The target is an NAD-dependent epimerase/dehydratase family protein from an unclassified Vibrio, and this sequence may be just one domain of it.

Target: MKKVLVLGASGYVGSQLLPLLLEQGYQVTAAARHIDYLKARTEPHENLSLEYLDLADQVATQALVPDFDLIFFLVHGCSGIVN

The binder was a nanobody, numbered here sequentially along its chain, not by an antibody scheme.

Starting design: DVQLVESGGGLVQAGGSLRLSCAASGFTLSSYRLYWGRQAPGKGREWVSGISRSLDKPAYASSVKGRFTISRDNAKNTLYLQMNNLKPEDTALYYCVKSGVYYLDRSRSDPPHPYWGQGTQVTVSS

Co-folded model of the target and the binder:
Amino acid sequence: MKKVLVLGASGYVGSQLLPLLLEQGYQVTAAARHIDYLKARTEPHENLSLEYLDLADQVATQALVPDFDLIFFLVHGCSGIVN
Amino acid sequence: DVQLVESGGGLVQAGGSLRLSCAASGFTLSSYRLYWGRQAPGKGREWVSGISRSLDKPAYASSVKGRFTISRDNAKNTLYLQMNNLKPEDTALYYCVKSGVYYLDRSRSDPPHPYWGQGTQVTVSS
């Protein structure tokens, strides 16, 4: 089972992407700075976890990335998939 | 409630070894992502090594790969860093970090932010 990280997940694109990834059977971690906002807008799912992350904290970001097979960047001005 | 206490630092000659410990209380180690960071004088913080919560899968910065080994003992609720073949460049304050992770339901069992230990000093003389 592939593990997916969604960075900057609290926005509109994140709210649309998370259900799609879960429907495809991925284990999904959604990371955001505004974690309480994300919690309020996210339906619970057995394969979904939420994590606080400030992308400006390079050490914390580097610590998170190695656990995942796929990474979606949903950050203003930059969106993409990184392996 | 949540506390991380690092130990095992000290002064060591180049080529030597040290084993760092991070004793955790107030939470179960296996439920969280954990990592070691370090900060040398006059430098920014640097990620050293991490271990995932679910797969127990270690990862290392390129500068320490092959020399350092991260592990954890869930029974003792303790994270370890075995550091071999130490170099003067490894001189730094080493600290452990617990991630801020929520689980699948919307319960608020833990704070949404990471926790840091105070750190333990490692000094490698040439």
């Amino acid at each position: 089972m592939k593990k997916v990280l969604v960075l900057g997940a609290s926005g509109y694109v994140g709210s649309q992407l998370l259900p799609l990834l879960l429907e495809q059977g991925y284990q999904v971690t959604a990371a955001a700075r505004h974690i309480d906002y994300l919690k309020a807008r996210t339906e619970p799912h057995e394969n979904l976890s939420l994590e606080y992350l400030d992308l400006a904290d390079q050490v914390a970001t580097q610590a998170l990335v190695p656990d995942f097979d796929l990474i979606f960047f949903l950050v203003h001005g930059c969106s993409g998939i990184v392996n | 409630d949540v506390q991380l206490v690092e130990s095992g630092g000290g002064l060591v000659q180049a080529g030597g070894s040290l084993r760092l410990s991070c004793a955790a209380s107030g939470f179960t180690l296996s439920s969280y992502r954990l990592y070691w960071g370090r900060q040398a004088p006059g430098k920014g913080r640097e990620w050293v090594s991490g271990i995932s919560r679910s797969l127990d899968k270690p990862a290392y910065a390129s500068s320490v790969k092959g020399r350092f080994t991260i592990s954890r003992d869930n029974a003792k609720n303790t994270l370890y860093l075995q550091m071999n073949n130490l170099k003067p460049e490894d001189t730094a304050l080493y600290y452990c970090v617990k991630s801020g992770v929520y689980y699948l339901d919307r319960s608020r069992s833990d704070p949404p932010h990471p926790y840091w230990g105070q750190g333990t000093q490692v000094t490698v003389s040439s």

The site centred on the target's L48–Y52 strand, with the helix carrying I35 and K39 on one side and the stretch from D57 to D67 on the other. The nanobody's CDR3 lay along the strand, while its CDR1, CDR2 and framework met that stretch. Every structure and outcome here was computed, and nothing was measured in an assay.

## Variant 1

We began with S99D, G100Y and Y102R in CDR3. S99 and G100 grazed the target's E51, while Y102 leaned on I35 and made a backbone hydrogen bond with L50. The way I see it, this was a predicted loss for binding. No reliable placement emerged, perhaps because aspartate faced the acidic E51 or tyrosine crowded the glycine's space.

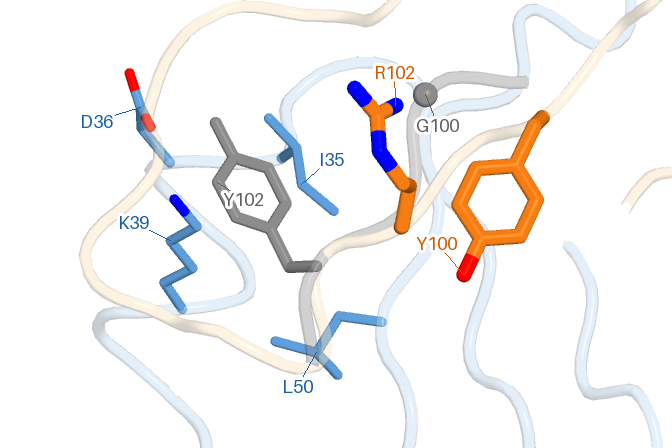
Binder Y102R and G100Y near target I35, D36, K39 and L50, with old side chains gray, new ones orange and target residues blue. In every panel, a dashed line is a polar contact in that particular model; some don't hold up in repeat predictions, and the text doesn't count them.

## Variant 2

Next came R53N, Y102F and R108H. R53 brushed the target's E51, Y102 lay against I35 and L50, and R108 sat near the similarly charged K39. The prediction: essentially no change in binding, so none was kept. N53 and H108 made no lasting contact. F102 rested on K39 and L50 and preserved the backbone bond, suggesting that the tyrosine hydroxyl was dispensable.

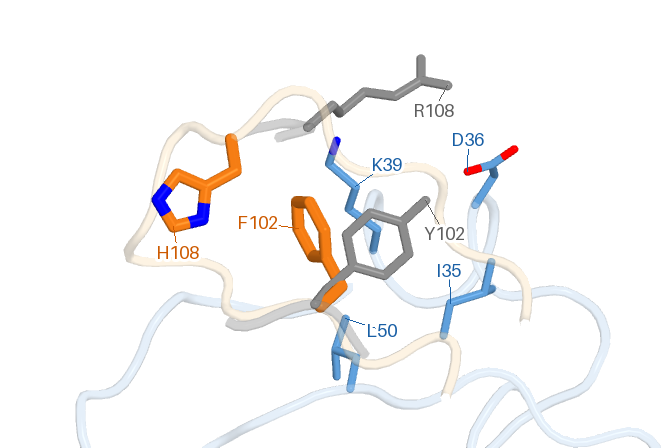
Y102F and R108H with target I35, D36, K39 and L50.

## Variant 3

This variant combined Y35L, S52V, R53K and D105N. Only Y35 had substantial contacts, with the target's V59 and A63. Against the best design so far, predicted binding was weaker. The complex was too uncertain to read, though leucine may have covered that nonpolar patch less well than a ring.

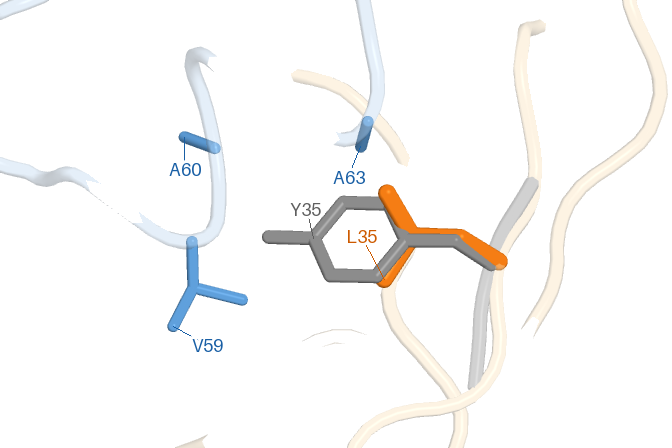
Y35L laid onto the earlier pose, with target V59, A60 and A63.

## Variant 4

Here the substitutions were S54D, at a serine skimming the target's K3, and L104Y, at a leucine resting on L48. As a result, predicted affinity rose, and both were carried forward. D54 still only skimmed K3, but Y104 reached P44 and L50, and the binder's W116 met V59. The larger ring plausibly buried more nonpolar surface, though the two substitutions were not separated.

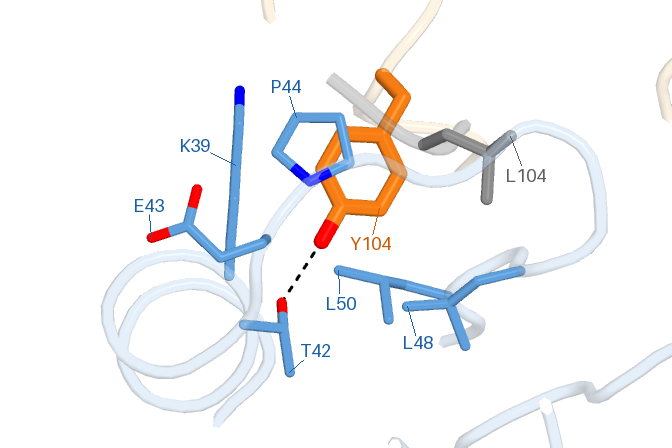
L104Y, with the old binder laid onto the new pose, beside target K39, T42, E43, P44, L48 and L50.

## Variant 5

Y35F and A59V changed the binder's contacts with the target's V59 and A63, and with P66, respectively. This one went down as a predicted regression. With no trustworthy complex, I cannot tell whether the missing hydroxyl or the bulkier valine mattered.

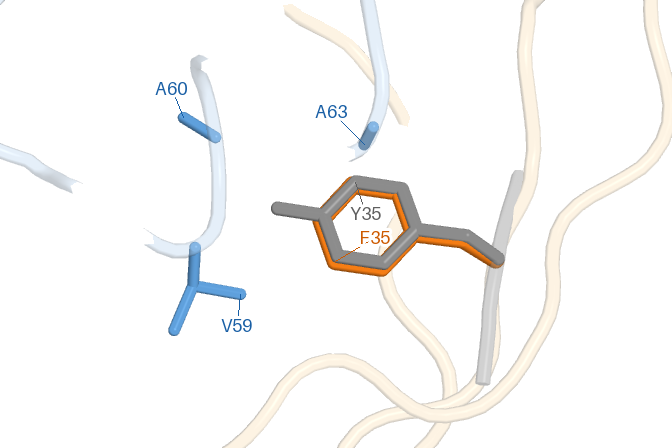
Y35F with target V59, A60 and A63.

## Variant 6

Then came K57I, D105G and H113Y. K57 and D105 had no persistent partners, while H113 touched and hydrogen-bonded to the target's Y52. I read the result as a large predicted gain, and all three were kept.

The binder settled differently. Its I57 and S52 now lay on the target's P66, Y113 spanned I35 and Y52, and G105 came lightly against H45 and E46. Trading idle charges and a small ring for nonpolar contact probably helped, and glycine also removed an acid near E46.

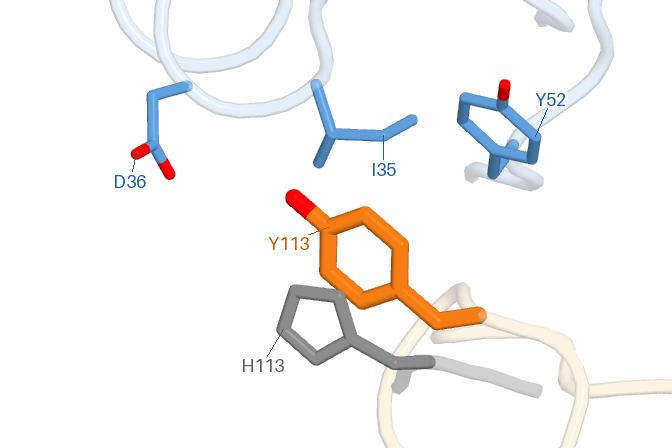
H113Y, with the old binder laid onto the new pose, beside target I35, D36 and Y52.

## Variant 7

This variant carried R53K, D54Q, A59K and G100N. The backbones of R53 and D54 now hydrogen-bonded to the target's D67, and D54 formed a salt bridge with K3. A59 touched the target's V59 and Q62, and G100 grazed the strand. The prediction: a far worse binder, so we set it aside. No dependable arrangement was found; larger side chains at 59 and 100 may have lacked room.

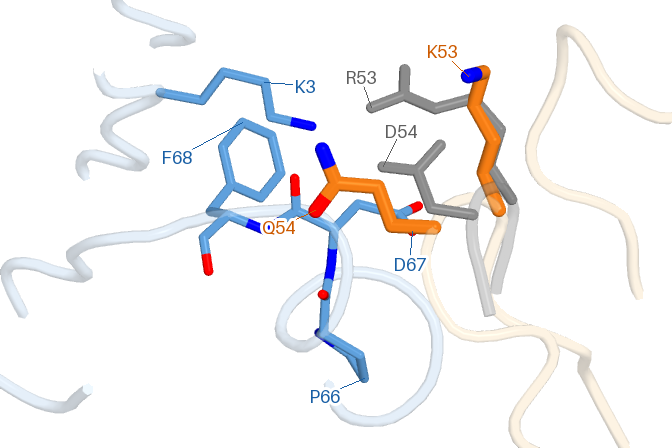
D54Q and R53K laid onto the earlier pose, with target K3, P66, D67 and F68.

## Variant 8

R53Y and D54E changed only the pair that held the target's D67 and K3. Compared with the best design so far, modelled binding was much weaker. E54 still paired with K3 and bonded to Q27, but the binder moved, losing the bonds to D67 and its cover over P66. The salt bridge alone was apparently not enough to hold this loop.

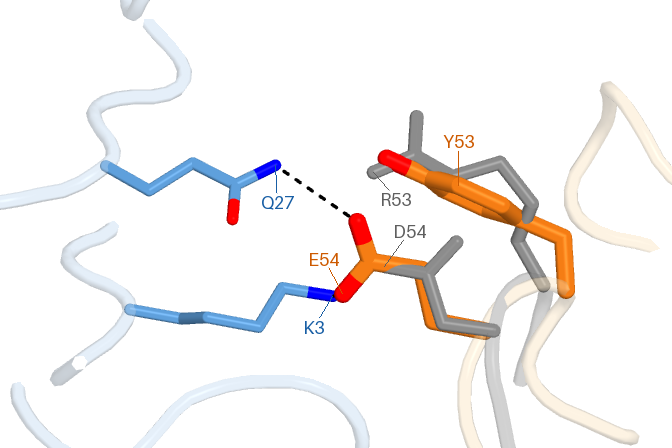
D54E and R53Y, with the old binder laid onto the new pose, beside target K3 and Q27.

## Variant 9

Next were R33M, D54K and Y104W. R33 formed salt bridges with the target's E51 and D67, D54 paired with K3, and Y104 lay on P44, L48 and L50. With these changes, predicted affinity fell. M33 made only nonpolar contacts, and the binder's R53 took over the acids. K54 lost the K3 pairing, and W104 lost L50 and a backbone bond to L48. Any of these could have contributed.

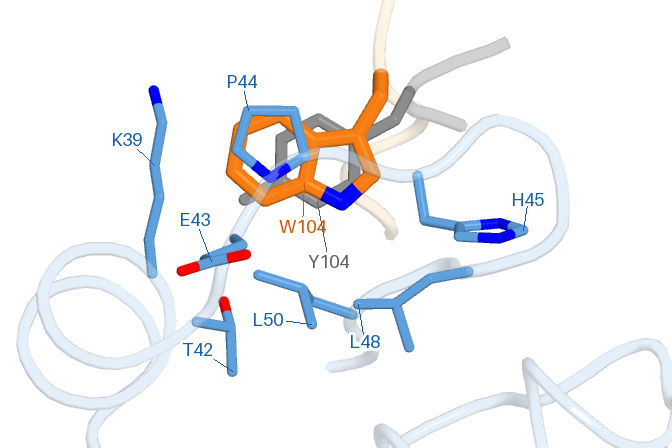
Y104W with target K39, T42, E43, P44, H45, L48 and L50.

## Variant 10

D54N altered the partner of the target's K3 and D67, and G105K the glycine beside H45 and E46. This went down as no real change in predicted binding, and neither was adopted. N54 gave up the salt bridge but kept its backbone bond to D67, while K105 merely brushed E46. I infer that the charge at 54 was not essential.

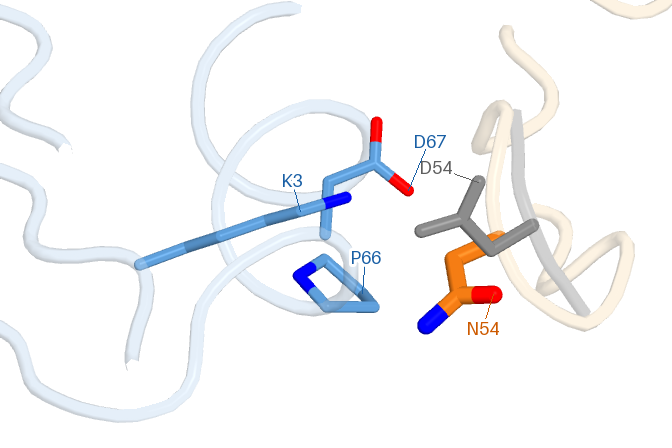
D54N with target K3, P66 and D67.

## Variant 11

R53G and D54L again replaced the pair bonded to the target's D67. To my eye, this was a large predicted loss. Neither new residue held the target, and the binder slid, taking S52 and I57 off P66. Flexible glycine and greasy leucine probably made a poor match for this charged edge.

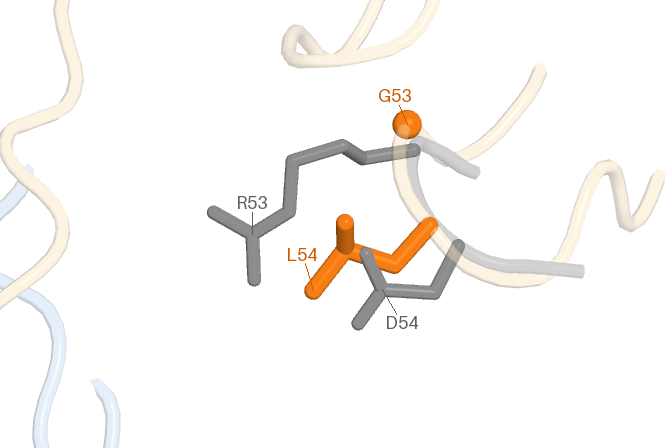
R53G and D54L, with the old binder laid onto the new pose and no target residue close enough to draw.

## Variant 12

Here we had R33H, I51L, S52Q and V101L. R33 bridged the target's E51 and D67, I51 grazed A63, S52 touched P66 and V101 touched E51. The computed verdict: a much poorer binder. Its position could not be established, but histidine, short and mostly neutral, would be unlikely to replace arginine between the acids.

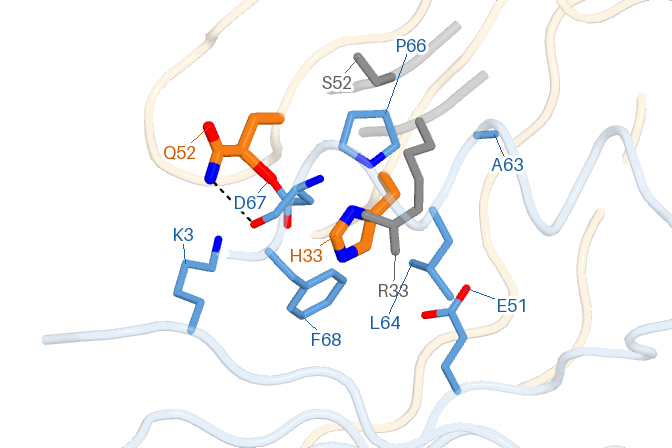
R33H and S52Q with target K3, E51, A63, L64, P66, D67 and F68.

## Variant 13

I57T, G105D and Y113H changed the residues on the target's P66, beside H45 and E46, and across I35 and Y52. Beside the best design so far, this was predicted to be far weaker. T57 and D105 found no stable partner, H113 reached only Y52, and the binder shifted. This nearly undid variant 6, supporting that trio without singling out a member.

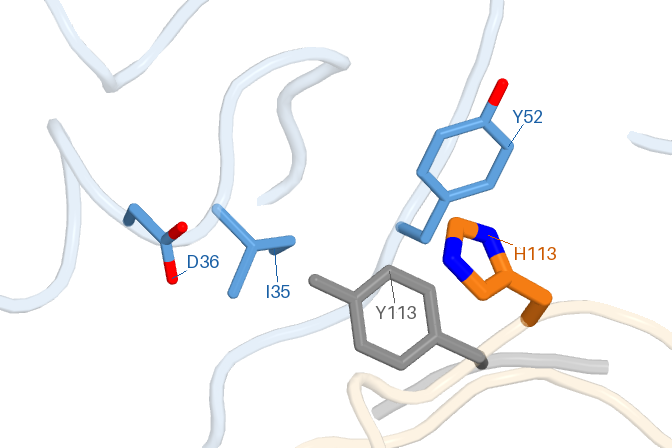
Y113H with target I35, D36 and Y52.

## Variant 14

This variant combined I57F, G100H and P112V. I57 covered the target's P66, G100 skimmed L50 and E51, and P112 touched I35 and L50 while bonding to Y52 through the backbone. Predicted affinity dropped sharply as a result. F57 and H100 kept similar contacts, but V112 retained only I35, and Y104 lost its backbone bond to L48. Proline's rigidity may have kept CDR3 aligned with the strand.

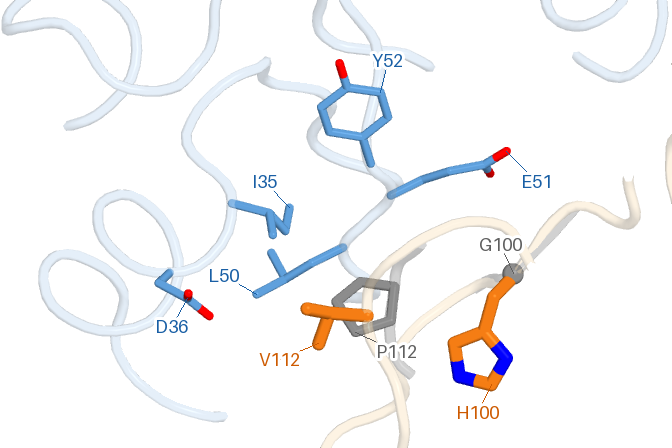
P112V and G100H with target I35, D36, L50, E51 and Y52.

## Variant 15

Then came S52N, Y102F, Y103W and Y104H. S52 touched the target's P66, while the tyrosines lined K39, P44 and L48–L50. This entered as a major predicted regression. The binder repositioned: N52 left P66, W103 took over K39 and P44, and H104 was left with a hydrogen bond to S49. Since Y102F had been tolerated earlier, I suspect the other substitutions.

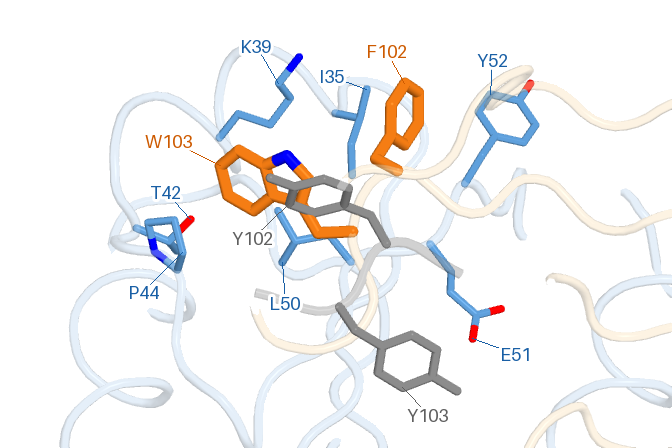
Y102F and Y103W with target I35, K39, T42, P44, L50, E51 and Y52.

## Variant 16

Next were D56G, Y102L, Y103K and Y104M. D56 had no regular partner, Y102 touched the target's K39 and L50, Y103 touched S49, and Y104 covered P44, L48 and L50. As I see it, this was a predicted gain, and all four were carried forward.

G56 and K103 made little or no contact, and L102 preserved the tyrosine's interactions. M104 added K39 and T42, and G105 gained a backbone bond with H45. Flexible methionine may have fitted this hollow better than a ring, although it was not tested alone.

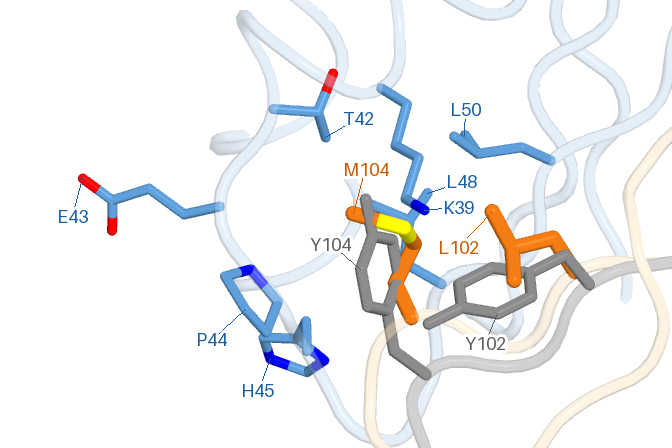
Y104M and Y102L with target K39, T42, E43, P44, H45, L48 and L50.

## Variant 17

R53V, L102Y and G105N changed residues whose backbones bonded to the target's D67, L50 and H45, respectively. The prediction: a far worse binder, and we discarded it. Y102 kept its contacts, but V53 and N105 lost their bonds and the binder shifted. That points, tentatively, to positions 53 and 105.

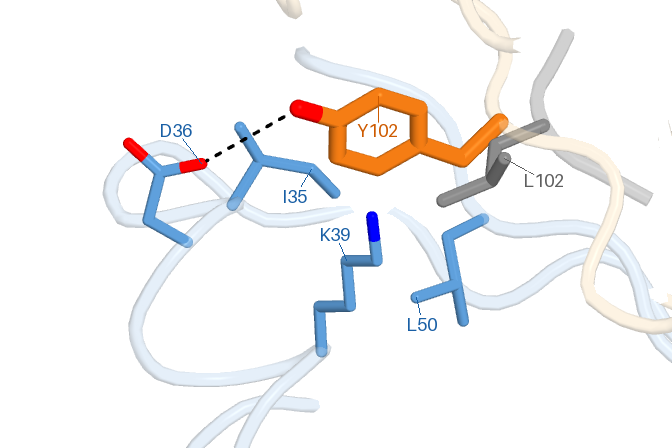
L102Y with target I35, D36, K39 and L50.

## Variant 18

D54S replaced the partner of the target's K3 and D67, and S99Y a serine grazing E51. Against the best design so far, predicted binding was weaker. Y99 gained contact with Y52, but S54 lost its bonds and R33 lost its salt bridge to D67. The loosened hold on D67 may have outweighed the new contact.

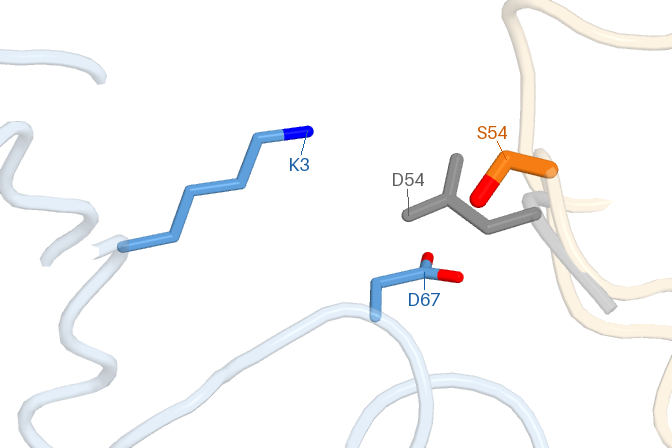
D54S with target K3 and D67.

## What this target wants

The best design overall was variant 16, with a confidently modelled interface and predicted binding far better than the start. It carried S54D, D56G, K57I, Y102L, Y103K, L104M, D105G and H113Y.

Final design: DVQLVESGGGLVQAGGSLRLSCAASGFTLSSYRLYWGRQAPGKGREWVSGISRDLGIPAYASSVKGRFTISRDNAKNTLYLQMNNLKPEDTALYYCVKSGVLKMGRSRSDPPYPYWGQGTQVTVSS

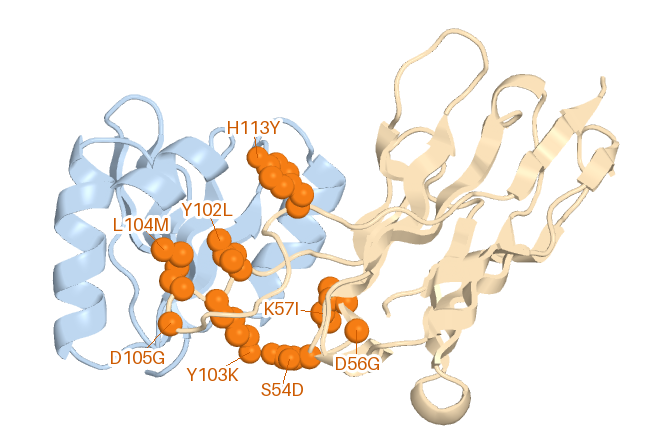
The whole final complex, target pale blue and binder pale orange, with side chains that differ from the start as orange spheres.

The predictions favor a CDR3 fastened by backbone hydrogen bonds, from binder positions 102, 104, 105 and 112 to the target's L50, L48, H45 and Y52. That went with leucine or an aromatic at 102, flexible methionine at 104, glycine at 105 and proline at 112, with tyrosine at 113 covering I35 and Y52.

Across the site, they favor arginine at 33 between the target's E51 and D67, Y35 and W47 against the helix around A60, and serine at 52 with isoleucine at 57 over P66. Arginine at 53 and aspartate or asparagine at 54 kept the loop's backbone on D67, which seemed to matter more than pairing with K3.

They argue against enlarging the binder's A59 or G100, replacing R33 or Y35, or pulling CDR2 away from P66 and D67. Because the substitutions always came in groups, these preferences remain inferences.